# A nanobody on the helical face of a DUF3572 protein

The surface covered by this nanobody was largely helical. One helix supplied a strip of small, aliphatic and polar side chains, flanked by neighbouring helices and glycine-containing loops. It belonged to a DUF3572 domain-containing protein from Rhodobacterales. All structures and outcomes described here were computed, and none was measured in a laboratory.

Target sequence: MMNEATAQTIALNVLTWLAGDDDLFAIFMGSSGMSAQELAQRAGEAEVLAAVLDFVTMDDAWVLRWAEETGGAPTAPMEARMALPGGAQVNWT

Starting binder sequence: QVQLQESGGGLVQAGGSLRLSCAASGNTISNKTMGWYRQAPGKEREFVAGIYRGLTVYADSVKGRFTISRDNAKNTVYLQMNSLKPEDTAVYYCAALDNFREELYWGQGTQVTVSS

At the start, binder Thr33, Tyr37, Leu97, Leu104 and Trp106 gathered around the target helix bearing Ala5, Thr9 and Asn13. The binder's CDR2 loop lay farther along, by target Leu12 and Thr16, while its CDR3 loop reached across to target Gly72 and Ala73.

## 1. Positions 33, 102 and 103

Changing binder Thr33 to His, Glu102 to Phe and Glu103 to Thr worsened predicted binding. Thr33 had rested on target Thr9 and hydrogen-bonded to Asn13, Glu102 had hydrogen-bonded to target Thr75, and Glu103 had made little contact. The mutant could not be placed reliably, leaving the cause unresolved.

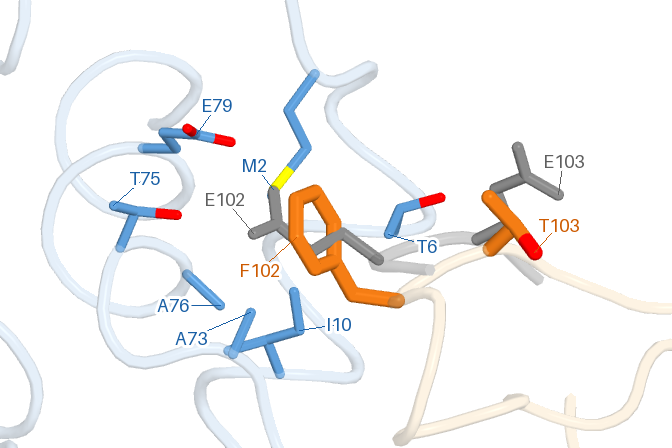
Binder Glu102 to Phe and Glu103 to Thr, with old side chains gray, new ones orange and target residues, including Met2, Thr6 and Thr75, blue. Dashes in these pictures mark polar contacts in a single prediction; only those that persist from model to model count as bonds in the text.

## 2. Positions 52, 53 and 102

It seemed that Tyr52 to Leu, Arg53 to Leu and Glu102 to Pro left predicted affinity below that of the starting design. Binder Tyr52 had covered target Asn13 and Thr16, whereas Arg53 had no regular partner. With both CDR2 and CDR3 altered and no dependable complex, the effects could not be separated.

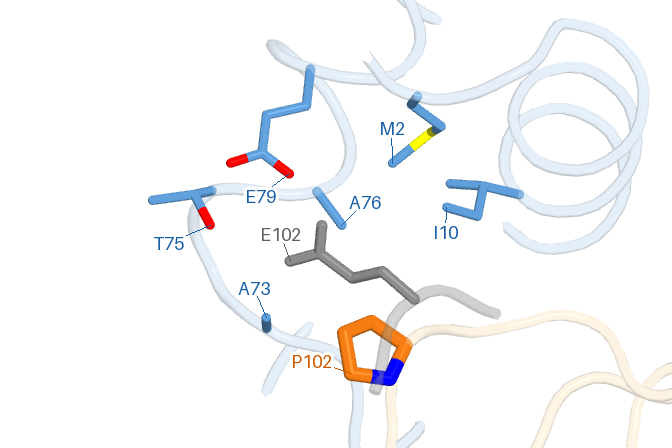
Binder Glu102 to Pro, overlaid on the earlier pose near target Met2, Thr75 and Glu79.

## 3. Positions 57, 59 and 104

The mutant carrying Val57 to Tyr, Ala59 to Leu and Leu104 to Lys was modelled as a weaker binder than the start, which was kept. Binder Val57 had touched target Leu12 and Ala43, and Leu104 had covered target Ala5, Thr6 and Thr9. A charged lysine might have suited that uncharged patch poorly, but the mutant's placement was uncertain.

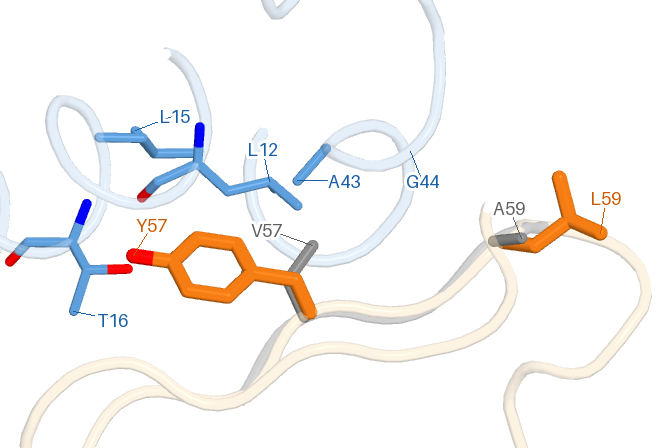
Binder Val57 to Tyr and Ala59 to Leu, overlaid on the earlier pose near target Leu12, Thr16 and Ala43.

## 4. Position 57

Val57 to Tyr alone greatly improved predicted binding, and this mutant became the best design so far. The tyrosine kept valine's contacts with target Leu12 and Ala43, reached Leu15 and hydrogen-bonded to Thr16. Its ring probably covered more of the hydrophobic patch while its hydroxyl satisfied the polar edge. Elsewhere, binder Asn99 gained a backbone hydrogen bond with target Ala73. The preceding loss therefore appeared to stem from one or both of tyrosine's companion substitutions.

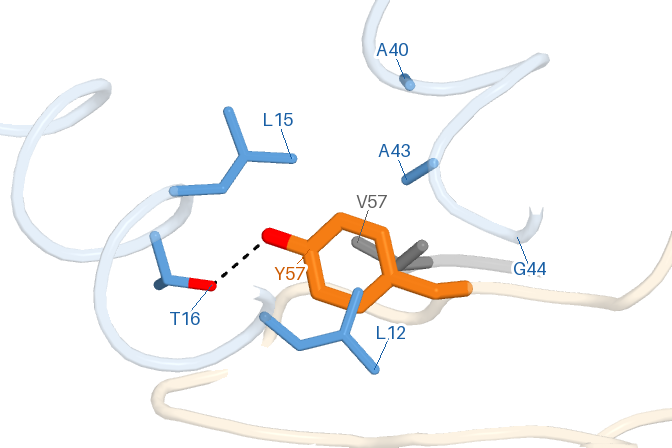
Binder Val57 to Tyr among target Leu12, Leu15, Thr16 and Ala43.

## 5. Positions 54 and 102

Gly54 to Glu with Glu102 to Pro appeared to leave computed affinity far below that of the Tyr57 design. Binder Gly54 had no lasting contact, while Glu102 had lain against target Met2, Ala73 and Ala76. Proline could not reproduce glutamate's hydrogen bond to target Thr75, but no trustworthy complex showed whether that mattered.

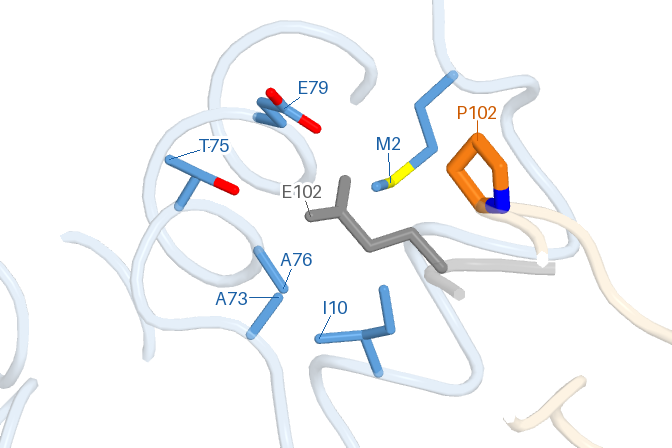
Binder Glu102 to Pro, superimposed on the earlier pose beside target Ala73, Thr75 and Ala76.

## 6. Positions 33, 58 and 104

With Thr33 to Ser, Tyr58 to His and Leu104 to Ser, the mutant was modelled as a much weaker binder with no settled orientation. Binder Thr33 and Leu104 had both leaned on target Thr9, whereas Tyr58 had only grazed target Gly44. The smaller serines may have removed useful nonpolar contact with the helix.

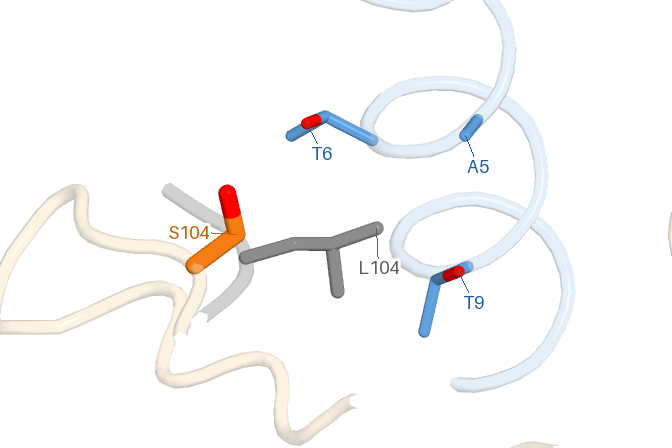
Binder Leu104 to Ser, overlaid on the earlier pose against target Ala5, Thr6 and Thr9.

## 7. Positions 53 and 99

Arg53 to Gln together with Asn99 to His sharply worsened predicted binding. In the best design so far, binder Arg53 hydrogen-bonded to the backbone of target Glu69, and Asn99 hydrogen-bonded to target Asn13 while touching Trp66 and Gly72. Disturbing these links was a plausible cause, although the new side chains could not be located with confidence.

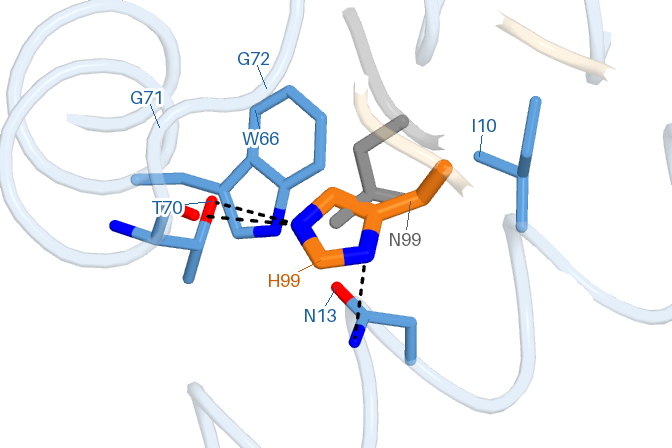
Binder Asn99 to His near target Asn13, Trp66 and Gly72.

## 8. Position 100

It seemed that Phe100 to Val left expected affinity far lower, and the complex became ill defined. Binder Phe100 had merely brushed the target loop of Gly71, Gly72 and Ala73, so its contacts did not explain the loss. An effect of the β-branched valine on the shape of CDR3 was one possibility.

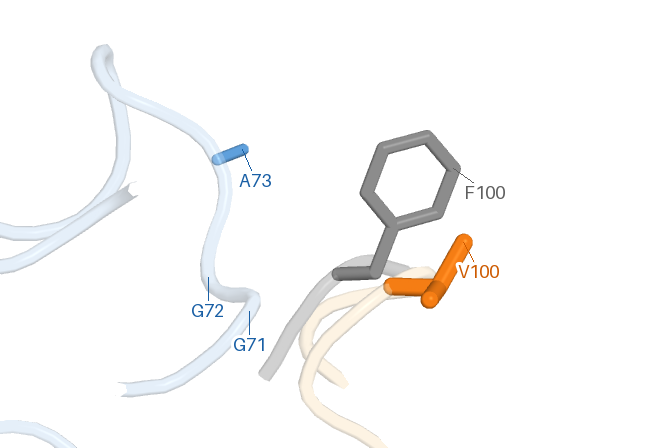
Binder Phe100 to Val beside target Gly71, Gly72 and Ala73.

## 9. Position 97

The Leu97 to Ser mutant, modelled with the target, was seemingly a much weaker binder and found no convincing fit. Binder Leu97 had sat against target Thr9 and Ile10. Short, polar serine probably could not replace leucine's hydrophobic contact with the helix.

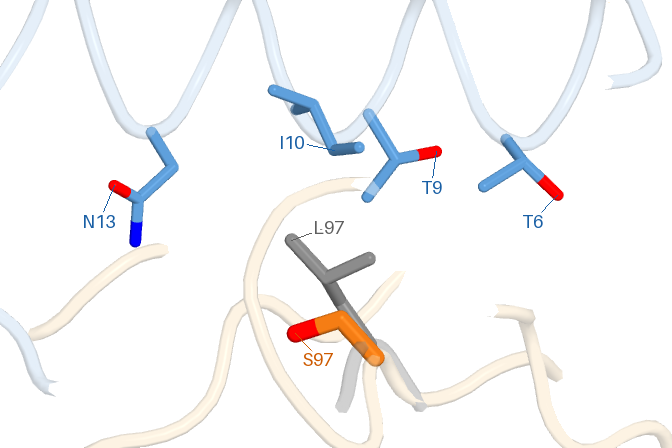
Binder Leu97 to Ser, superimposed on the earlier pose by target Thr9, Ile10 and Asn13.

## 10. Position 102

Glu102 to Pro by itself greatly worsened predicted binding and left the binder's placement in doubt. The substitution removed a negative charge near target Glu79, but also the side chain that hydrogen-bonded to target Thr75. In this version of CDR3, that loss or proline's restricted backbone may have outweighed any relief of repulsion.

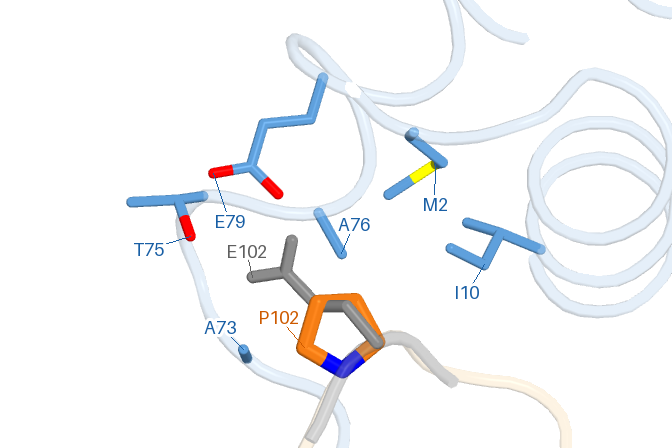
Binder Glu102 to Pro near target Met2, Thr75 and Glu79.

## 11. Positions 99 and 102

Asn99 to Phe with Glu102 to Gln appeared to leave predicted affinity far lower. Phenylalanine could not supply binder Asn99's hydrogen bond to target Asn13 and might have crowded the space by target Trp66. Without a reliable complex, its effect could not be distinguished from that of neutralizing binder position 102.

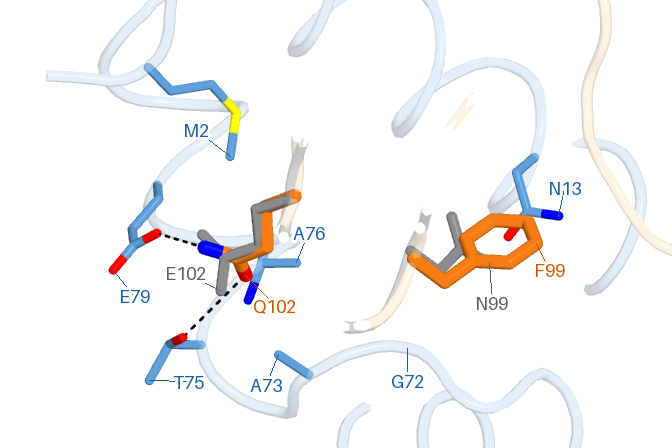
Binder Asn99 to Phe and Glu102 to Gln near target Asn13, Gly72, Thr75 and Glu79.

## 12. Positions 55 and 99

The mutant with Leu55 to Val and Asn99 to Lys was modelled as a far weaker binder. Valine still touched target Thr16. Lysine lay against target Asn13, Trp66, Thr70 and Gly72, exchanging the hydrogen bond to Asn13 for one to the Thr70 backbone, and binder Arg53 lost its bond to target Glu69. Confining a charge among neutral residues may have cost more than the added contact repaid.

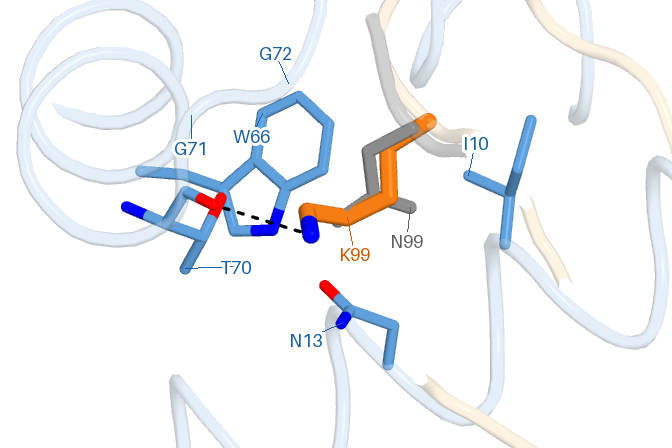
Binder Asn99 to Lys among target Asn13, Trp66, Thr70 and Gly72.

## 13. Position 99

With Asn99 to Leu, predicted binding held about steady, and the substitution was not carried forward. Leucine gave up the hydrogen bond to target Asn13 but nestled against Ile10, Asn13, Trp66 and Gly72, preserving the backbone bond with target Ala73. Nonpolar contact apparently compensated, suggesting that the bond to Asn13 was replaceable.

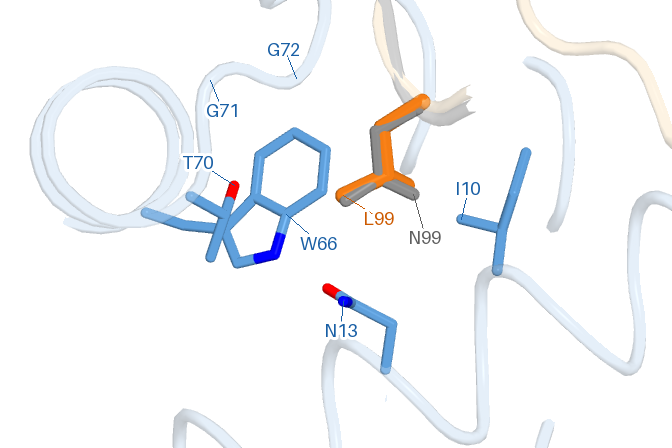
Binder Asn99 to Leu among target Ile10, Asn13, Trp66 and Gly72.

## 14. Positions 57, 99 and 102

It seemed that Tyr57 to Val, Asn99 to Gln and Glu102 to Pro left computed affinity much lower, with no well-defined complex. The binder lost the tyrosine that reached target Leu15 and Thr16 and acquired a proline that had been unfavorable alone. Either could have masked the effect of glutamine.

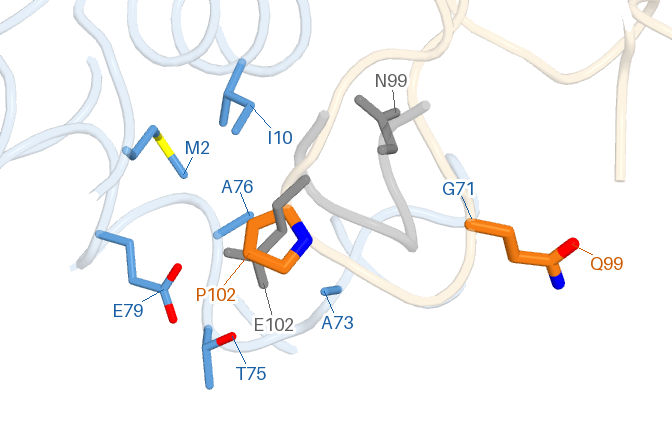
Binder Asn99 to Gln and Glu102 to Pro near target Met2, Ile10, Gly71 and Ala73.

## 15. Positions 55, 56 and 100

The mutant combining Leu55 to Arg, Thr56 to Ala and Phe100 to Ala was modelled as a stronger binder and became the best design so far. Arginine lay on target Thr16 as leucine had, binder position 56 remained without a regular partner, and Ala100 only skimmed the target loop. Binder Asn99 even lost its backbone bond with target Ala73. The contacts did not explain the gain, but an aromatic ring at binder position 100 was evidently dispensable here.

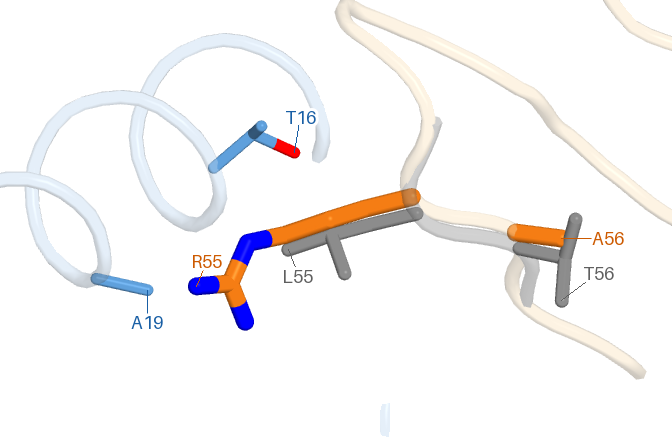
Binder Leu55 to Arg and Thr56 to Ala beside target Thr16 and Ala19.

## 16. Positions 52 and 102

Tyr52 to Gln with Glu102 to Leu greatly worsened predicted binding relative to that new design. Glutamine stayed against target Asn13 and Thr16 and added a hydrogen bond to Asn13, while leucine reached target Ile10 but gave up the bond to Thr75. Binder Arg53 and Arg55 lost their contacts with target Glu69 and Thr16, respectively, so a loosening of CDR2 may have outweighed the local gains.

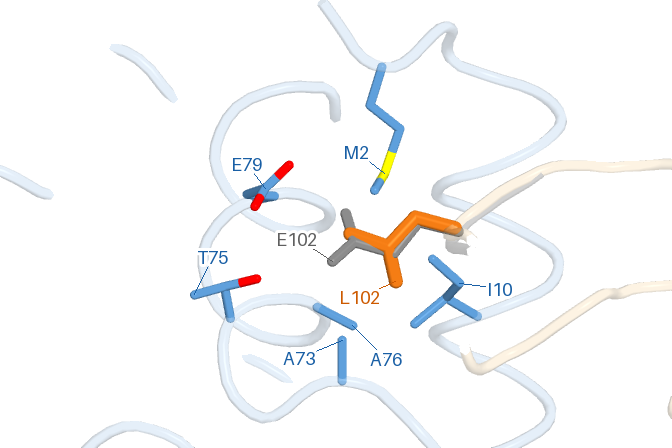
Binder Glu102 to Leu among target Met2, Ile10, Ala73 and Ala76.

## 17. Positions 99 and 102

Asn99 to Gln with Glu102 to Pro appeared to leave predicted affinity higher, and both entered the best design so far. Binder position 99 lost its hydrogen bond to target Asn13, but bonded to the Thr70 backbone and recovered the backbone pairing with Ala73. Proline gave up the bond to target Thr75, settled against Met2, Ile10 and Ala76, and removed the like charge near Glu79.

That nonpolar patch plausibly suited proline's ring. Unlike mutant 14, this one also carried Arg55, Ala56, Tyr57 and Ala100, so the pair's value seemed to depend on the surrounding sequence.

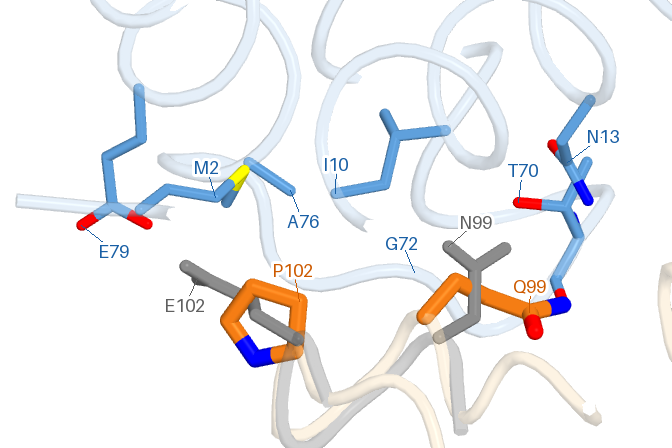
Binder Asn99 to Gln and Glu102 to Pro among target Met2, Ile10, Thr70 and Ala76.

## 18. Position 52

The Tyr52 to Asn mutant, modelled in the complex, was seemingly little different as a binder and was not retained. Asparagine kept contact with target Thr16 but withdrew from Asn13, which binder Leu97 now touched, perhaps in compensation. Binder Arg53 lost its bond to target Glu69, suggesting that neither this bond nor the ring at position 52 was essential.

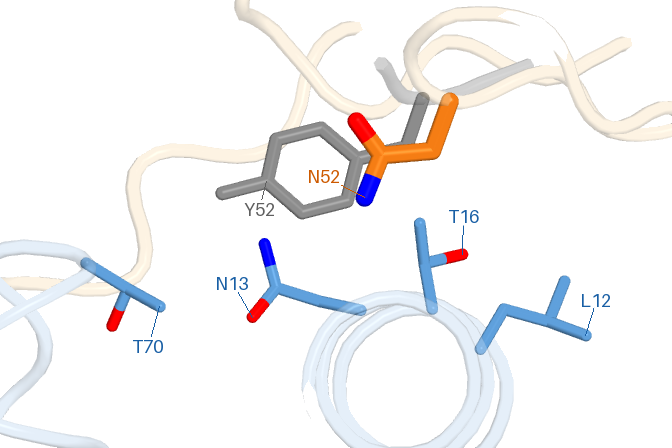
Binder Tyr52 to Asn near target Leu12, Asn13 and Thr16.

## 19. Positions 57 and 99

Reverting Tyr57 to Val and Gln99 to Asn sharply worsened predicted binding. Asparagine reproduced glutamine's contacts, whereas valine no longer reached target Leu15 or Thr16. Binder Phe47 also left target Leu12, Arg53 lost its bond to target Glu69, and binder Asp60 approached the similarly charged target Glu45. Together with mutant 4, this pointed to the missing tyrosine as the likelier cause.

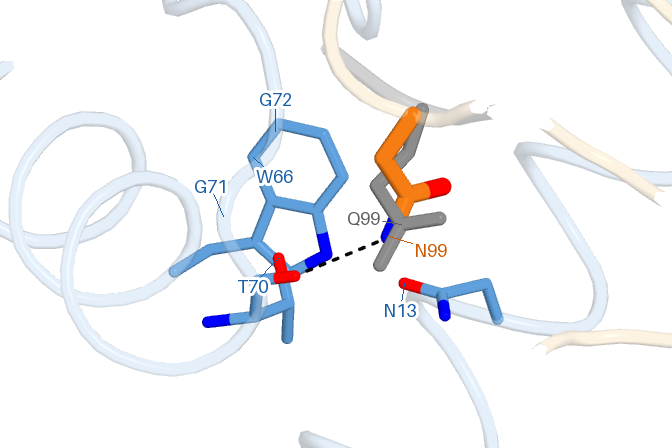
Binder Gln99 to Asn near target Asn13, Trp66, Thr70 and Gly72.

## What the target favored

Mutant 17 was the best design overall and was predicted to bind far better than the start. It carried Leu55 to Arg, Thr56 to Ala, Val57 to Tyr, Asn99 to Gln, Phe100 to Ala and Glu102 to Pro.

Final binder sequence: QVQLQESGGGLVQAGGSLRLSCAASGNTISNKTMGWYRQAPGKEREFVAGIYRGRAYYADSVKGRFTISRDNAKNTVYLQMNSLKPEDTAVYYCAALDQARPELYWGQGTQVTVSS

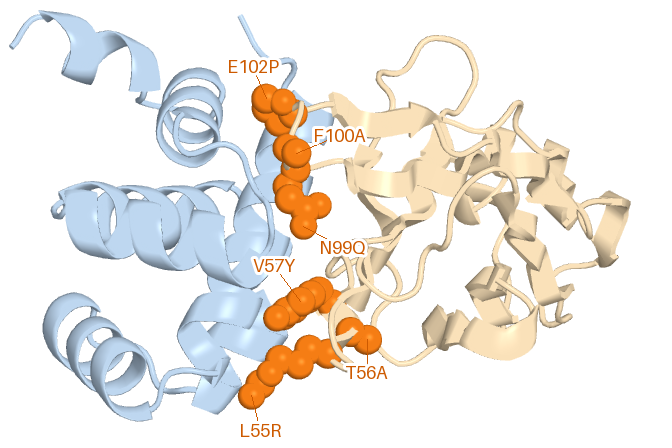
The whole final complex, with the target pale blue, the binder pale orange and side chains that differ from the start as orange spheres.

The predictions most clearly favored tyrosine at binder position 57, offering a ring to target Leu12, Leu15 and Ala43 and a hydroxyl to Thr16. They also favored hydrophobic Leu97 against target Thr9 and Ile10. Binder Thr33, Tyr37, Leu104 and Trp106 completed the contact with that helix, although none was varied alone.

In CDR3, the predictions favored neutral, flexible Gln99 along the backbone of target Thr70 to Ala73, together with nonpolar Pro102 against target Met2, Ile10 and Ala76. That pair helped only in a binder already carrying Arg55, Ala56, Tyr57 and Ala100. Leucine at binder position 99 and asparagine at 52 were tolerated where tried.

The predictions argued against valine at binder position 57 or 100, serine at 97, and proline at 102 without its supporting substitutions. Less certainly, since they came only in combinations, polar replacements for Leu104 and aromatic or positively charged side chains at 99 were also best avoided.